# Minibinder design against a phosphomevalonate dehydratase small subunit-like protein

The target is a phosphomevalonate dehydratase small subunit-like domain-containing protein from Burkholderiales.

Target sequence: MNRDLPVLRALRSLPDKVVGEALVSNDAISMRYDVDASTGKVVRPSHDLYGQSISGKVLIFKNTKGGVATGWALLNLKSRGTAPIALVCDTTNPVFVQGAALAGLPIMDGFRESPRSAVRTGDVVELDGISGELKVLRRGAGGQ

Starting minibinder: MSEEFKEIVSIVKSGKYIGPLEIPDEMDAAFFLVRPEEGMVSLEKADGKYKVHIALKEGKKITLDTYEVSEEDFEKLKELVKKLQ

The predicted pose of the binder on its target:
């Protein structure tokens, strides 16, 4: 198909498989404090996703902030229908991973090639949490 | 659901229902339990009260609630959580 589109593999991943629109940040995210749980919008003005909703996205970012509360915050987003459909991180912590697992959200980290540089916001990606593969299926409208 | 996690749920639900989860500013990691297929439990002692935050998975739905329990039940829950960690 599109032979030039990126395919990346995570060192660690959780099931299952999703296809969705990527939303890419070069920042960390506090699921509790940076995101309005009722809308999924990023509400910290200094965050590079400020004003954008993470709801329903394949969210690609550095890492989450917060201790035990980060797992609860993710579950709160899930219960309100505003969570991402998948999470792609540079690094994760155990509580966040366990929250993602309980919420049924695939989560990946440990890529050799940074997904934040390879994937662009608006790209349609396939995330296979079983194999650890993250594939760009097509570039978004503003793709560079 | 495991027998031990069922026991945790039974004790928690015998307490006073406070309401939907309000994430506290600090949570004690020592008394935090995740069962990815079943639920999540966190114990909090604050302002002389013994609170338990519980997430329960029922199919694809997740409920998030806070209960208040007796000191006796809180100590029982601490032991169960440590056992299952």
């Amino acid at each position: 198909m599109n032979r030039d589109l990126p395919v990346l593999r995570a060192l660690r991943s959780l099931p299952d498989k999703v296809v969705g629109e990527a939303l890419v940040s070069n920042d960390a995210i506090s699921m509790r404090y940076d995101v309005d749980a009722s809308t999924g919008k990023v509400v910290r003005p200094s965050h590079d996703l400020y004003g954008q909703s993470i709801s329903g996205k394949v969210l690609i970012f550095k890492n989450t902030k917060g201790g035990v509360a980060t797992g609860w915050a993710l579950l709160n987003l899930k219960s309100r229908g505003t969570a991402p459909i998948a999470l792609v991180c540079d690094t994760t912590n155990p509580v966040f991973v366990q929250g993602a697992a309980l919420a049924g959200l695939p989560i990946m980290d440990g890529f050799r090639e940074s997904p934040r540089s390879a994937v662009r916001t608006g790209d349609v990606v396939e995330l296979d949490g079983i194999s650890g593969e993250l594939k760009v299926l097509r570039r978004g409208a503003g793709g560079q | 659901m495991s027998e031990e996690f069922k026991e945790i749920v039974s004790i928690v639900k015998s307490g006073k229902y406070i309401g939907p989860l309000e994430i506290p500013d600090e949570m004690d990691a020592a008394f935090f339990l995740v069962r990815p297929e079943e639920g999540m439990v966190s114990l909090e002692k604050a302002d002389g009260k013994y609170k338990v935050h519980i997430a329960l998975k029922e199919g694809k739905k997740i409920t998030l609630d806070t209960y208040e329990v007796s000191e006796e039940d809180f100590e029982k829950l601490k032991e169960l959580v440590k056992k299952l960690q």

All structures and binding effects here are computed predictions, not experimental measurements.

## The binder's loop and central strands

Step 1 changes E to D at position 26 and S to T at position 42. The binder's loop residue E26 has no steady target contact, while S42, on strand 3, rests against target W72. Predicted affinity increases, and both mutations enter the parent sequence. D26 hydrogen-bonds to the target backbone at G67, V68 and A69, and T42 hydrogen-bonds to W72 and also touches V68. A short carboxylate suits exposed backbone NH groups, and threonine adds a methyl for packing. Either could explain the gain, which comes despite a lost salt bridge between binder D25 and target R32.

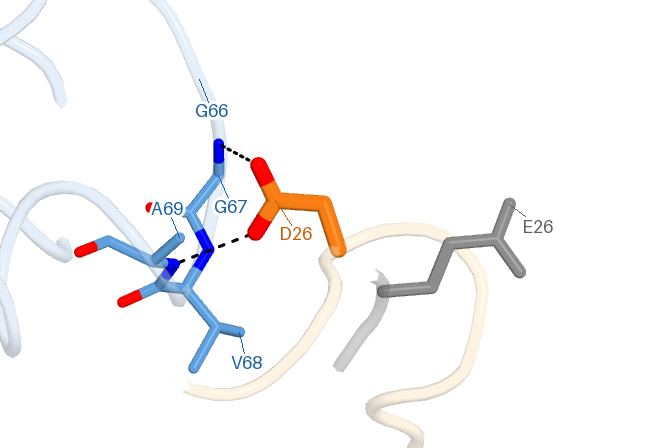
E to D at position 26 beside target G66, G67, V68 and A69, with the old side chain gray, the new one orange and target residues blue. In every panel, a dashed line is a polar contact in that particular model; the text counts only contacts that most of the models share.

Step 2 tries F to M at position 32 and V to N at position 34, both on strand 2. Binder F32 packs against target V68 and V95, and binder V34 against Q98. The predicted effect is negative, so the parent sequence stays. M32 keeps the same partners and N34 gains a hydrogen bond to Q98, but binder D26 loses G67. The new bond may not repay the cost of taking a polar amide out of water.

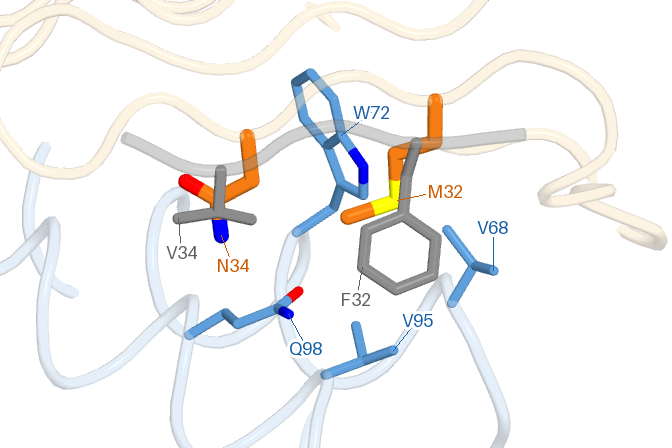
F to M at position 32 and V to N at position 34, with target V68, W72, V95 and Q98.

In step 3, the mutations are V to I at position 41 and T to Y at position 42. Binder V41 only grazes target W72, whereas T42 hydrogen-bonds to it and packs against both it and V68. Predicted binding is much weaker, and the pair is dropped. I41 remains peripheral. Y42 still touches W72 but loses the hydrogen bond and V68, and binder D26 lets go of G67. Tyrosine is probably too large for this spot.

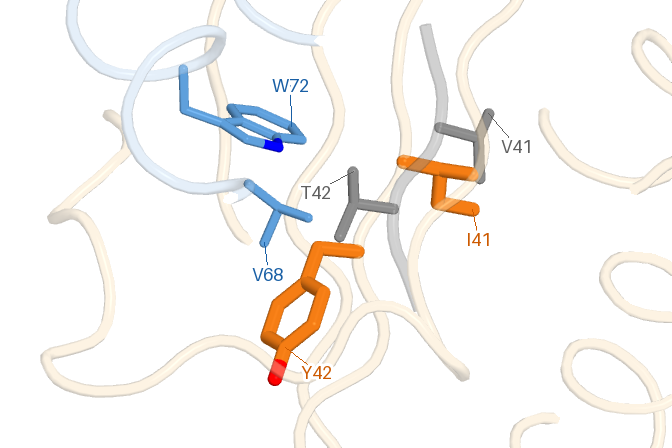
T to Y at position 42 and V to I at position 41, near target V68 and W72.

Step 4 pairs F to W at position 32 with T to S at position 42. Both original residues touch target V68, with binder F32 also on V95 and T42 bonded to W72. This variant is a poorer predicted binder and is set aside. Binder W32 extends to target Q98, while S42 keeps the hydrogen bond but gives up V68. Binder D26 again loses G67. The missing methyl or the larger ring may be responsible.

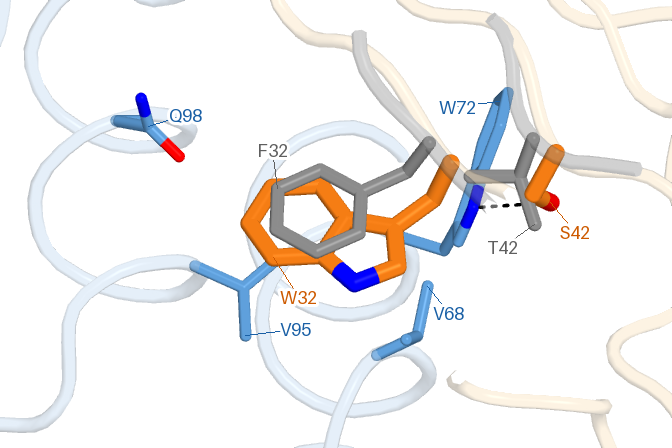
F to W at position 32 and T to S at position 42, with target V68, W72, V95 and Q98.

Step 5 returns to the loop with D to S at position 25 and D to Y at position 26. Binder D25 brushes target R32, and D26 binds the backbone from G67 to A69. Predicted affinity decreases sharply, leaving the parent sequence in place. S25 has no steady partner, and Y26 merely lies against G67. Losing the carboxylate's backbone hydrogen bonds is the likeliest cause, though the loop also sheds negative charge near target R32.

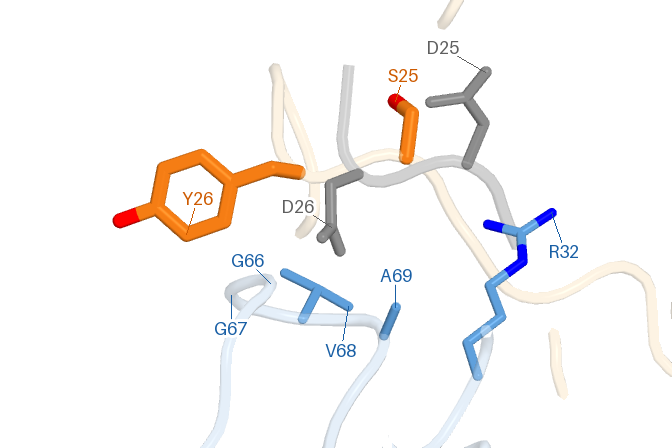
D to Y at position 26 and D to S at position 25, beside target R32 and G66 through A69.

## Around the target helix bearing W72

Step 6 makes L to W at position 21 and G to L at position 39. The binder's L21 sits on target W72, and G39 makes only glancing contact with L102. The design is predicted to bind far worse and is discarded. It has no reliable modelled pose, so contacts cannot explain the result. Both mutations add bulk, and either might obstruct the fit.

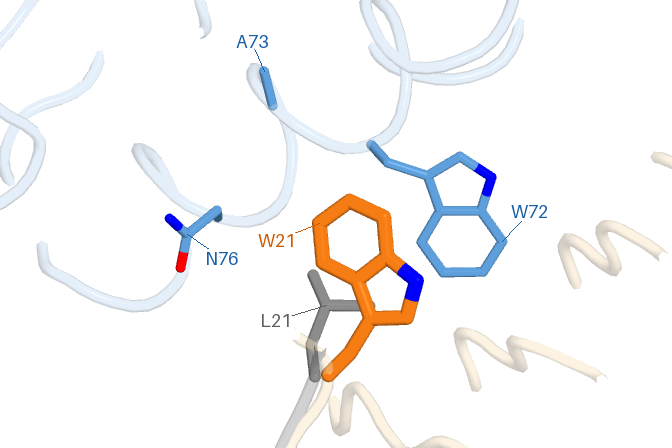
L to W at position 21, with target W72, A73 and N76.

Step 7 combines I to A at position 23 with M to F at position 40. Binder I23 packs against target R32, A69 and A73, and its backbone hydrogen-bonds to R32. Binder M40 touches W72 and L75. Predicted binding is weaker, and neither mutation is kept. F40 spreads onto V68, G71 and V95, but A23 only skims N76, and binder D26 loses its bonds to G67 and V68. Alanine probably leaves too little side chain to seat the loop.

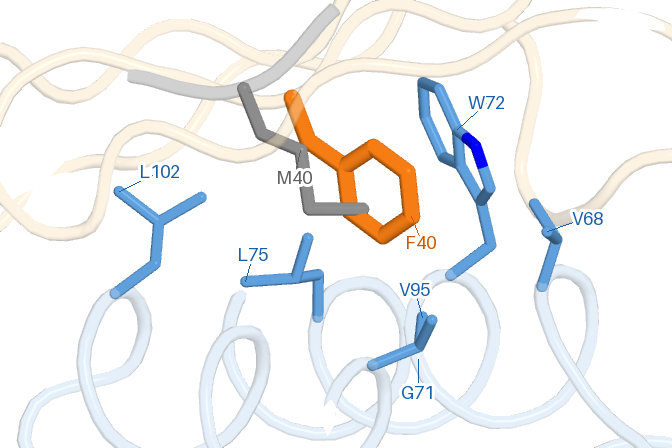
M to F at position 40, among target V68, G71, W72, L75, V95 and L102.

Step 8 brings A to V at position 29 and F to L at position 31. Binder A29, in the loop, touches target V68, while F31 on strand 2 has no steady target contact. The predicted effect is positive, and this becomes the parent sequence. V29 still meets V68, L31 still has no partner, and binder I23 regains a contact with W72. Valine may cover V68 more fully, or leucine may help the binder's own packing. The contacts do not settle which.

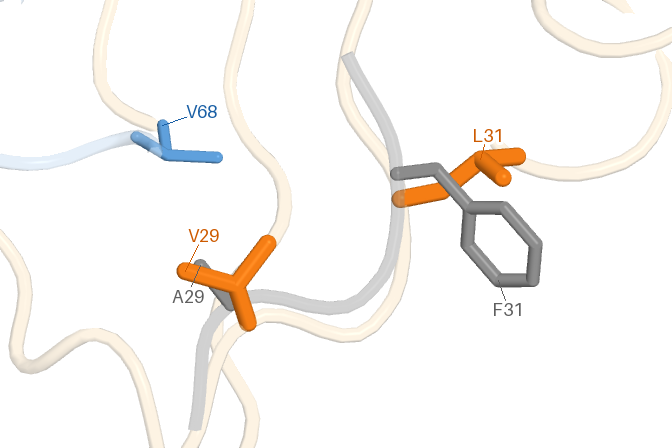
A to V at position 29 and F to L at position 31, with target V68.

Step 9 introduces E to Y at position 38 and L to K at position 64. Binder E38 hardly reaches target L102, but L64, on strand 5, lies across W72, L75, N76 and S79. The result is a much poorer predicted binder, so it goes no further. Y38 makes no steady contact, and K64 retains only L75. A flexible, charged side chain seems a poor substitute for leucine on this uncharged stretch of helix.

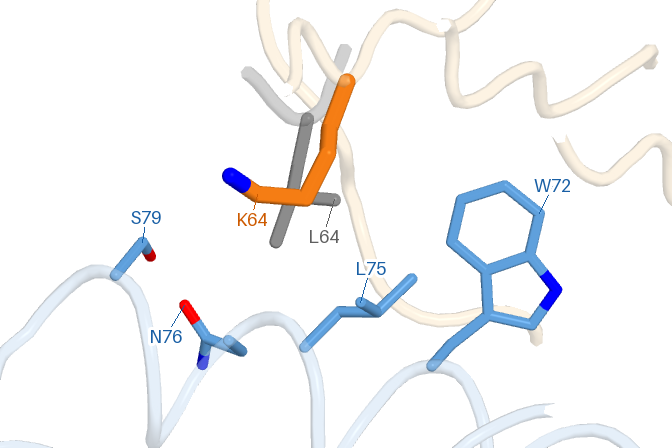
L to K at position 64, facing target W72, L75, N76 and S79.

For step 10, the changes are I to V at position 23 and F to M at position 32. Binder I23 contacts target R32, A69, W72 and A73, and binder F32 covers V68 and V95. Predicted affinity is about the same, and the parent sequence is retained. V23 keeps the backbone hydrogen bond and trades A69 for N76, while M32 preserves phenylalanine's partners. Both appear tolerable, which hints that N34 was the greater problem in step 2, although the parent sequence differed then.

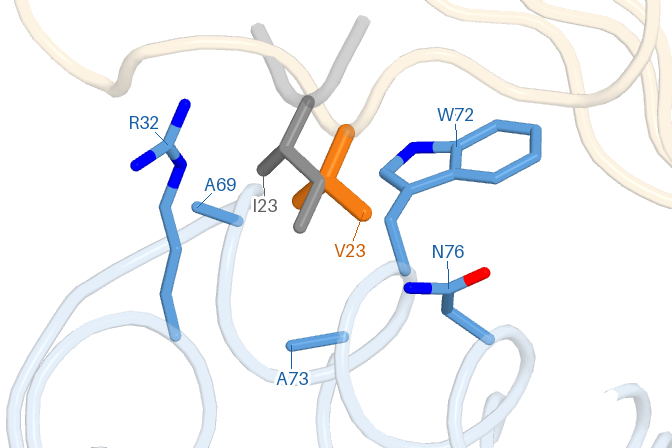
I to V at position 23, with target R32, A69, W72, A73 and N76.

## Binder strands 3 to 5

Step 11 joins M to F at position 40 to L to A at position 64. Binder M40 now touches only target W72, while L64 spans W72, L75, N76 and S79. Predicted affinity decreases, and the pair is rejected. F40 adds G71, L75 and V95, but A64 is left just grazing S79. The ring's extra packing apparently cannot make up for the missing leucine.

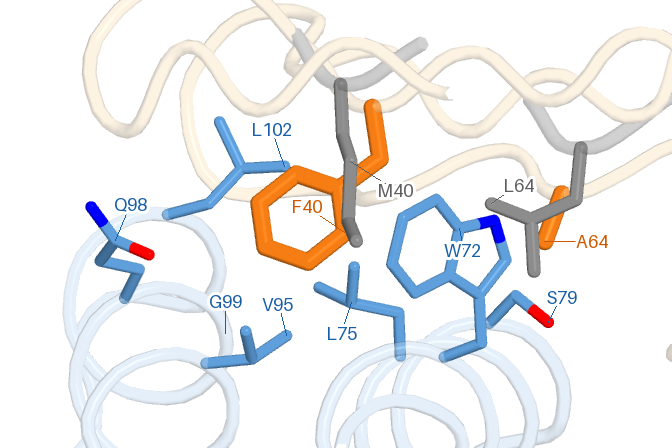
M to F at position 40 and L to A at position 64, with target residues including W72, L75, S79 and V95.

Step 12 tests V to I at position 29 and M to Y at position 40, where the binder touches target V68 and W72 respectively. Predicted binding is far weaker, so the parent sequence stands. I29 stays on V68, and Y40 hydrogen-bonds to the V68 backbone while packing against V68, G71, W72 and L75. However, binder I23 loses W72, T42 loses V68 and L64 loses N76. The buried hydroxyl or the larger residue at position 29 may be displacing these neighbors.

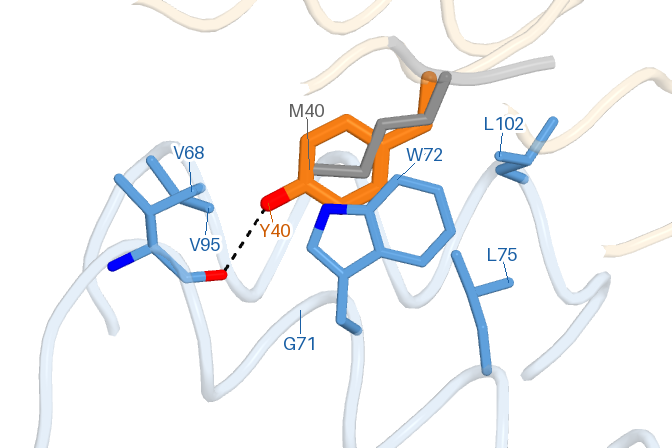
M to Y at position 40, among target V68, G71, W72, L75, V95 and L102.

Step 13 consists of I to L at position 54 and L to A at position 64. Binder I54, on strand 4, is marginal to target W72, whereas L64 packs along the helix from W72 to S79. The predicted effect is strongly negative, and neither is carried forward. L54 stays marginal, A64 only brushes L75 and S79, and binder D26 loses G67. As in step 11, trimming the leucine probably costs packing, though L54 could also disturb the binder's sheet.

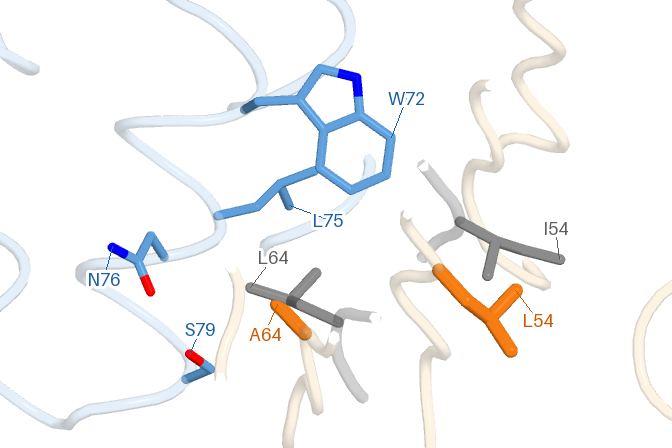
L to A at position 64 and I to L at position 54, with target W72, L75, N76 and S79.

## The binder's loop beside target R32

Step 14 swaps I to W at position 23 and F to L at position 32. Binder I23 lies against target R32, A69, W72 and A73, and binder F32 against V68 and V95. The variant is predicted to bind much worse and is not kept. W23 reaches N76 but loses A69 and the backbone hydrogen bond to R32. L32 holds only V95, and binder T42 also loses V68. An oversized ring in the loop and thinner coverage of V68 are both plausible causes.

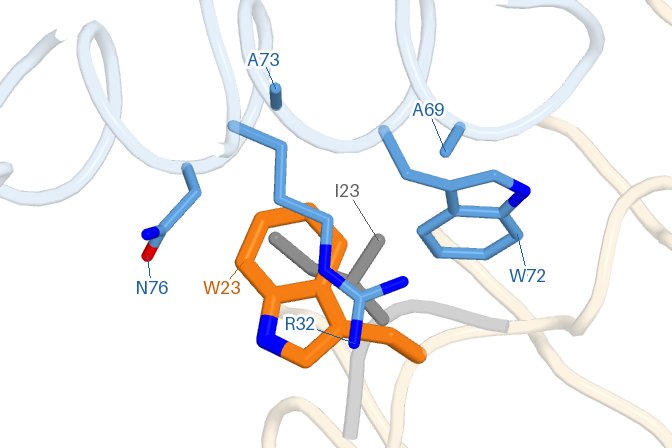
I to W at position 23, beside target R32, A69, W72, A73 and N76.

Step 15 applies I to E at position 23 and M to F at position 40. Both original residues touch target W72, and I23 also meets R32, A69 and A73. Predicted binding is essentially unchanged, so the parent sequence remains. E23 keeps the backbone hydrogen bond, forms a salt bridge with R32 and hydrogen-bonds to N76. F40 packs broadly, and binder D25 bonds with target R32 and Y33. These gains may just offset the lost packing of position 23 on A69 and W72.

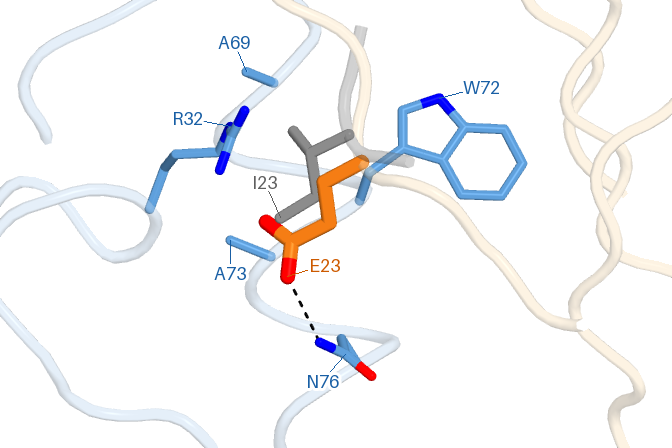
I to E at position 23, with target R32, A69, W72, A73 and N76.

Step 16 uses L to V at position 21 and I to D at position 23. Binder L21 packs against target W72 and N76, next to I23 with its backbone bond to R32. Predicted affinity decreases steeply, and both are dropped. V21 loses N76, and D23 forms a salt bridge with R32 but gives up the backbone bond and its packing. Aspartate may be too short to do what glutamate does, although V21 could share the blame.

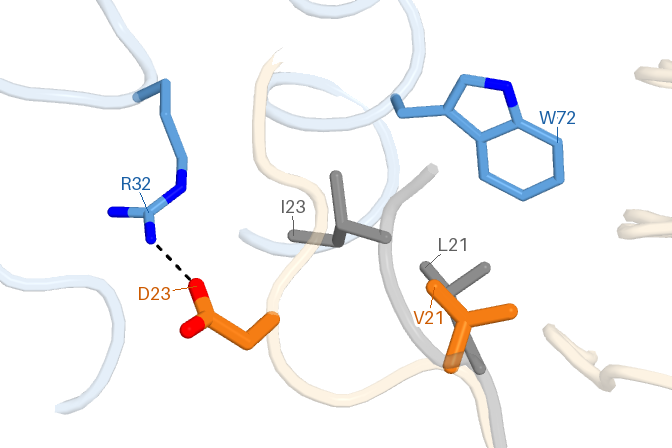
I to D at position 23 and L to V at position 21 near target R32 and W72, with the old binder overlaid on the new pose.

Step 17 changes D to S at position 26 and T to V at position 42. Binder D26 hydrogen-bonds to the target backbone from G67 to A69, and T42 bonds to W72 while touching V68. This is a far poorer predicted binder, and the parent sequence holds. S26 only grazes target R32 and Y33, and V42 keeps just its packing on W72. Valine is close to threonine in shape but lacks the hydroxyl, so lost hydrogen bonds at either site could explain the drop.

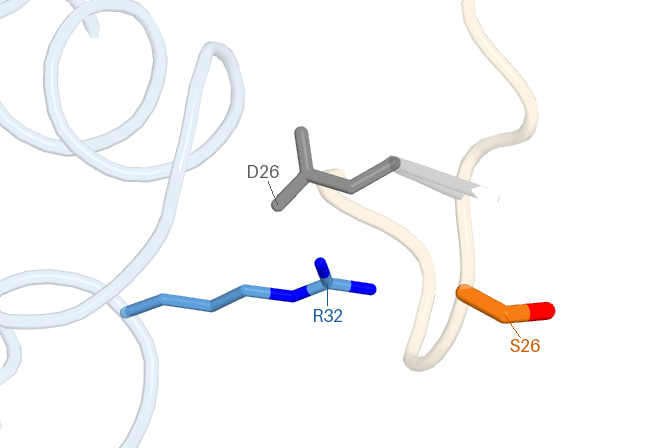
D to S at position 26 with target R32, the old binder superimposed on the new pose.

## The whole interface

The best design comes from step 8 and carries D26, V29, L31 and T42. It is predicted to bind far better than the starting minibinder, with a confidently modelled interface.

Final sequence: MSEEFKEIVSIVKSGKYIGPLEIPDDMDVALFLVRPEEGMVTLEKADGKYKVHIALKEGKKITLDTYEVSEEDFEKLKELVKKLQ

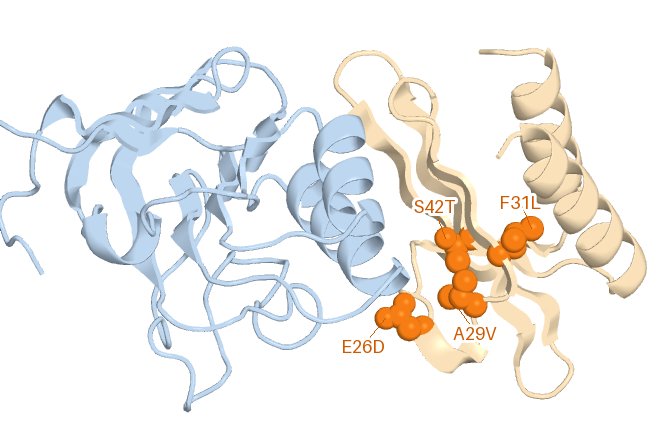
The final complex, with the target pale blue, the binder pale orange and side chains that differ from the start as orange spheres.

Because mutations came in pairs, preferences at single positions are inferences. The predictions favor surrounding target W72 with modestly sized side chains, including the binder's L21, I23, M40, T42, H53, A55 and L64. Leucine is preferred at position 64, and threonine at 42 supplies both a hydroxyl for W72 and a methyl for V68. Binder V29 and F32 cover V68 further, while V34 meets target Q98 and K57 bonds to the L102 backbone.

In the loop, the models favor aspartate at position 26 for the target's G67 to A69 backbone. Position 23 should pack against target R32 while keeping its backbone hydrogen bond, as isoleucine, valine and glutamate all do.

The predictions argue against alanine, aspartate or tryptophan at position 23, alanine or lysine at 64, tryptophan or valine at 21, and tyrosine at 26, 40 or 42. They give little reward for a new contact that comes at the expense of the loop's backbone bonds or the packing around target V68 and W72.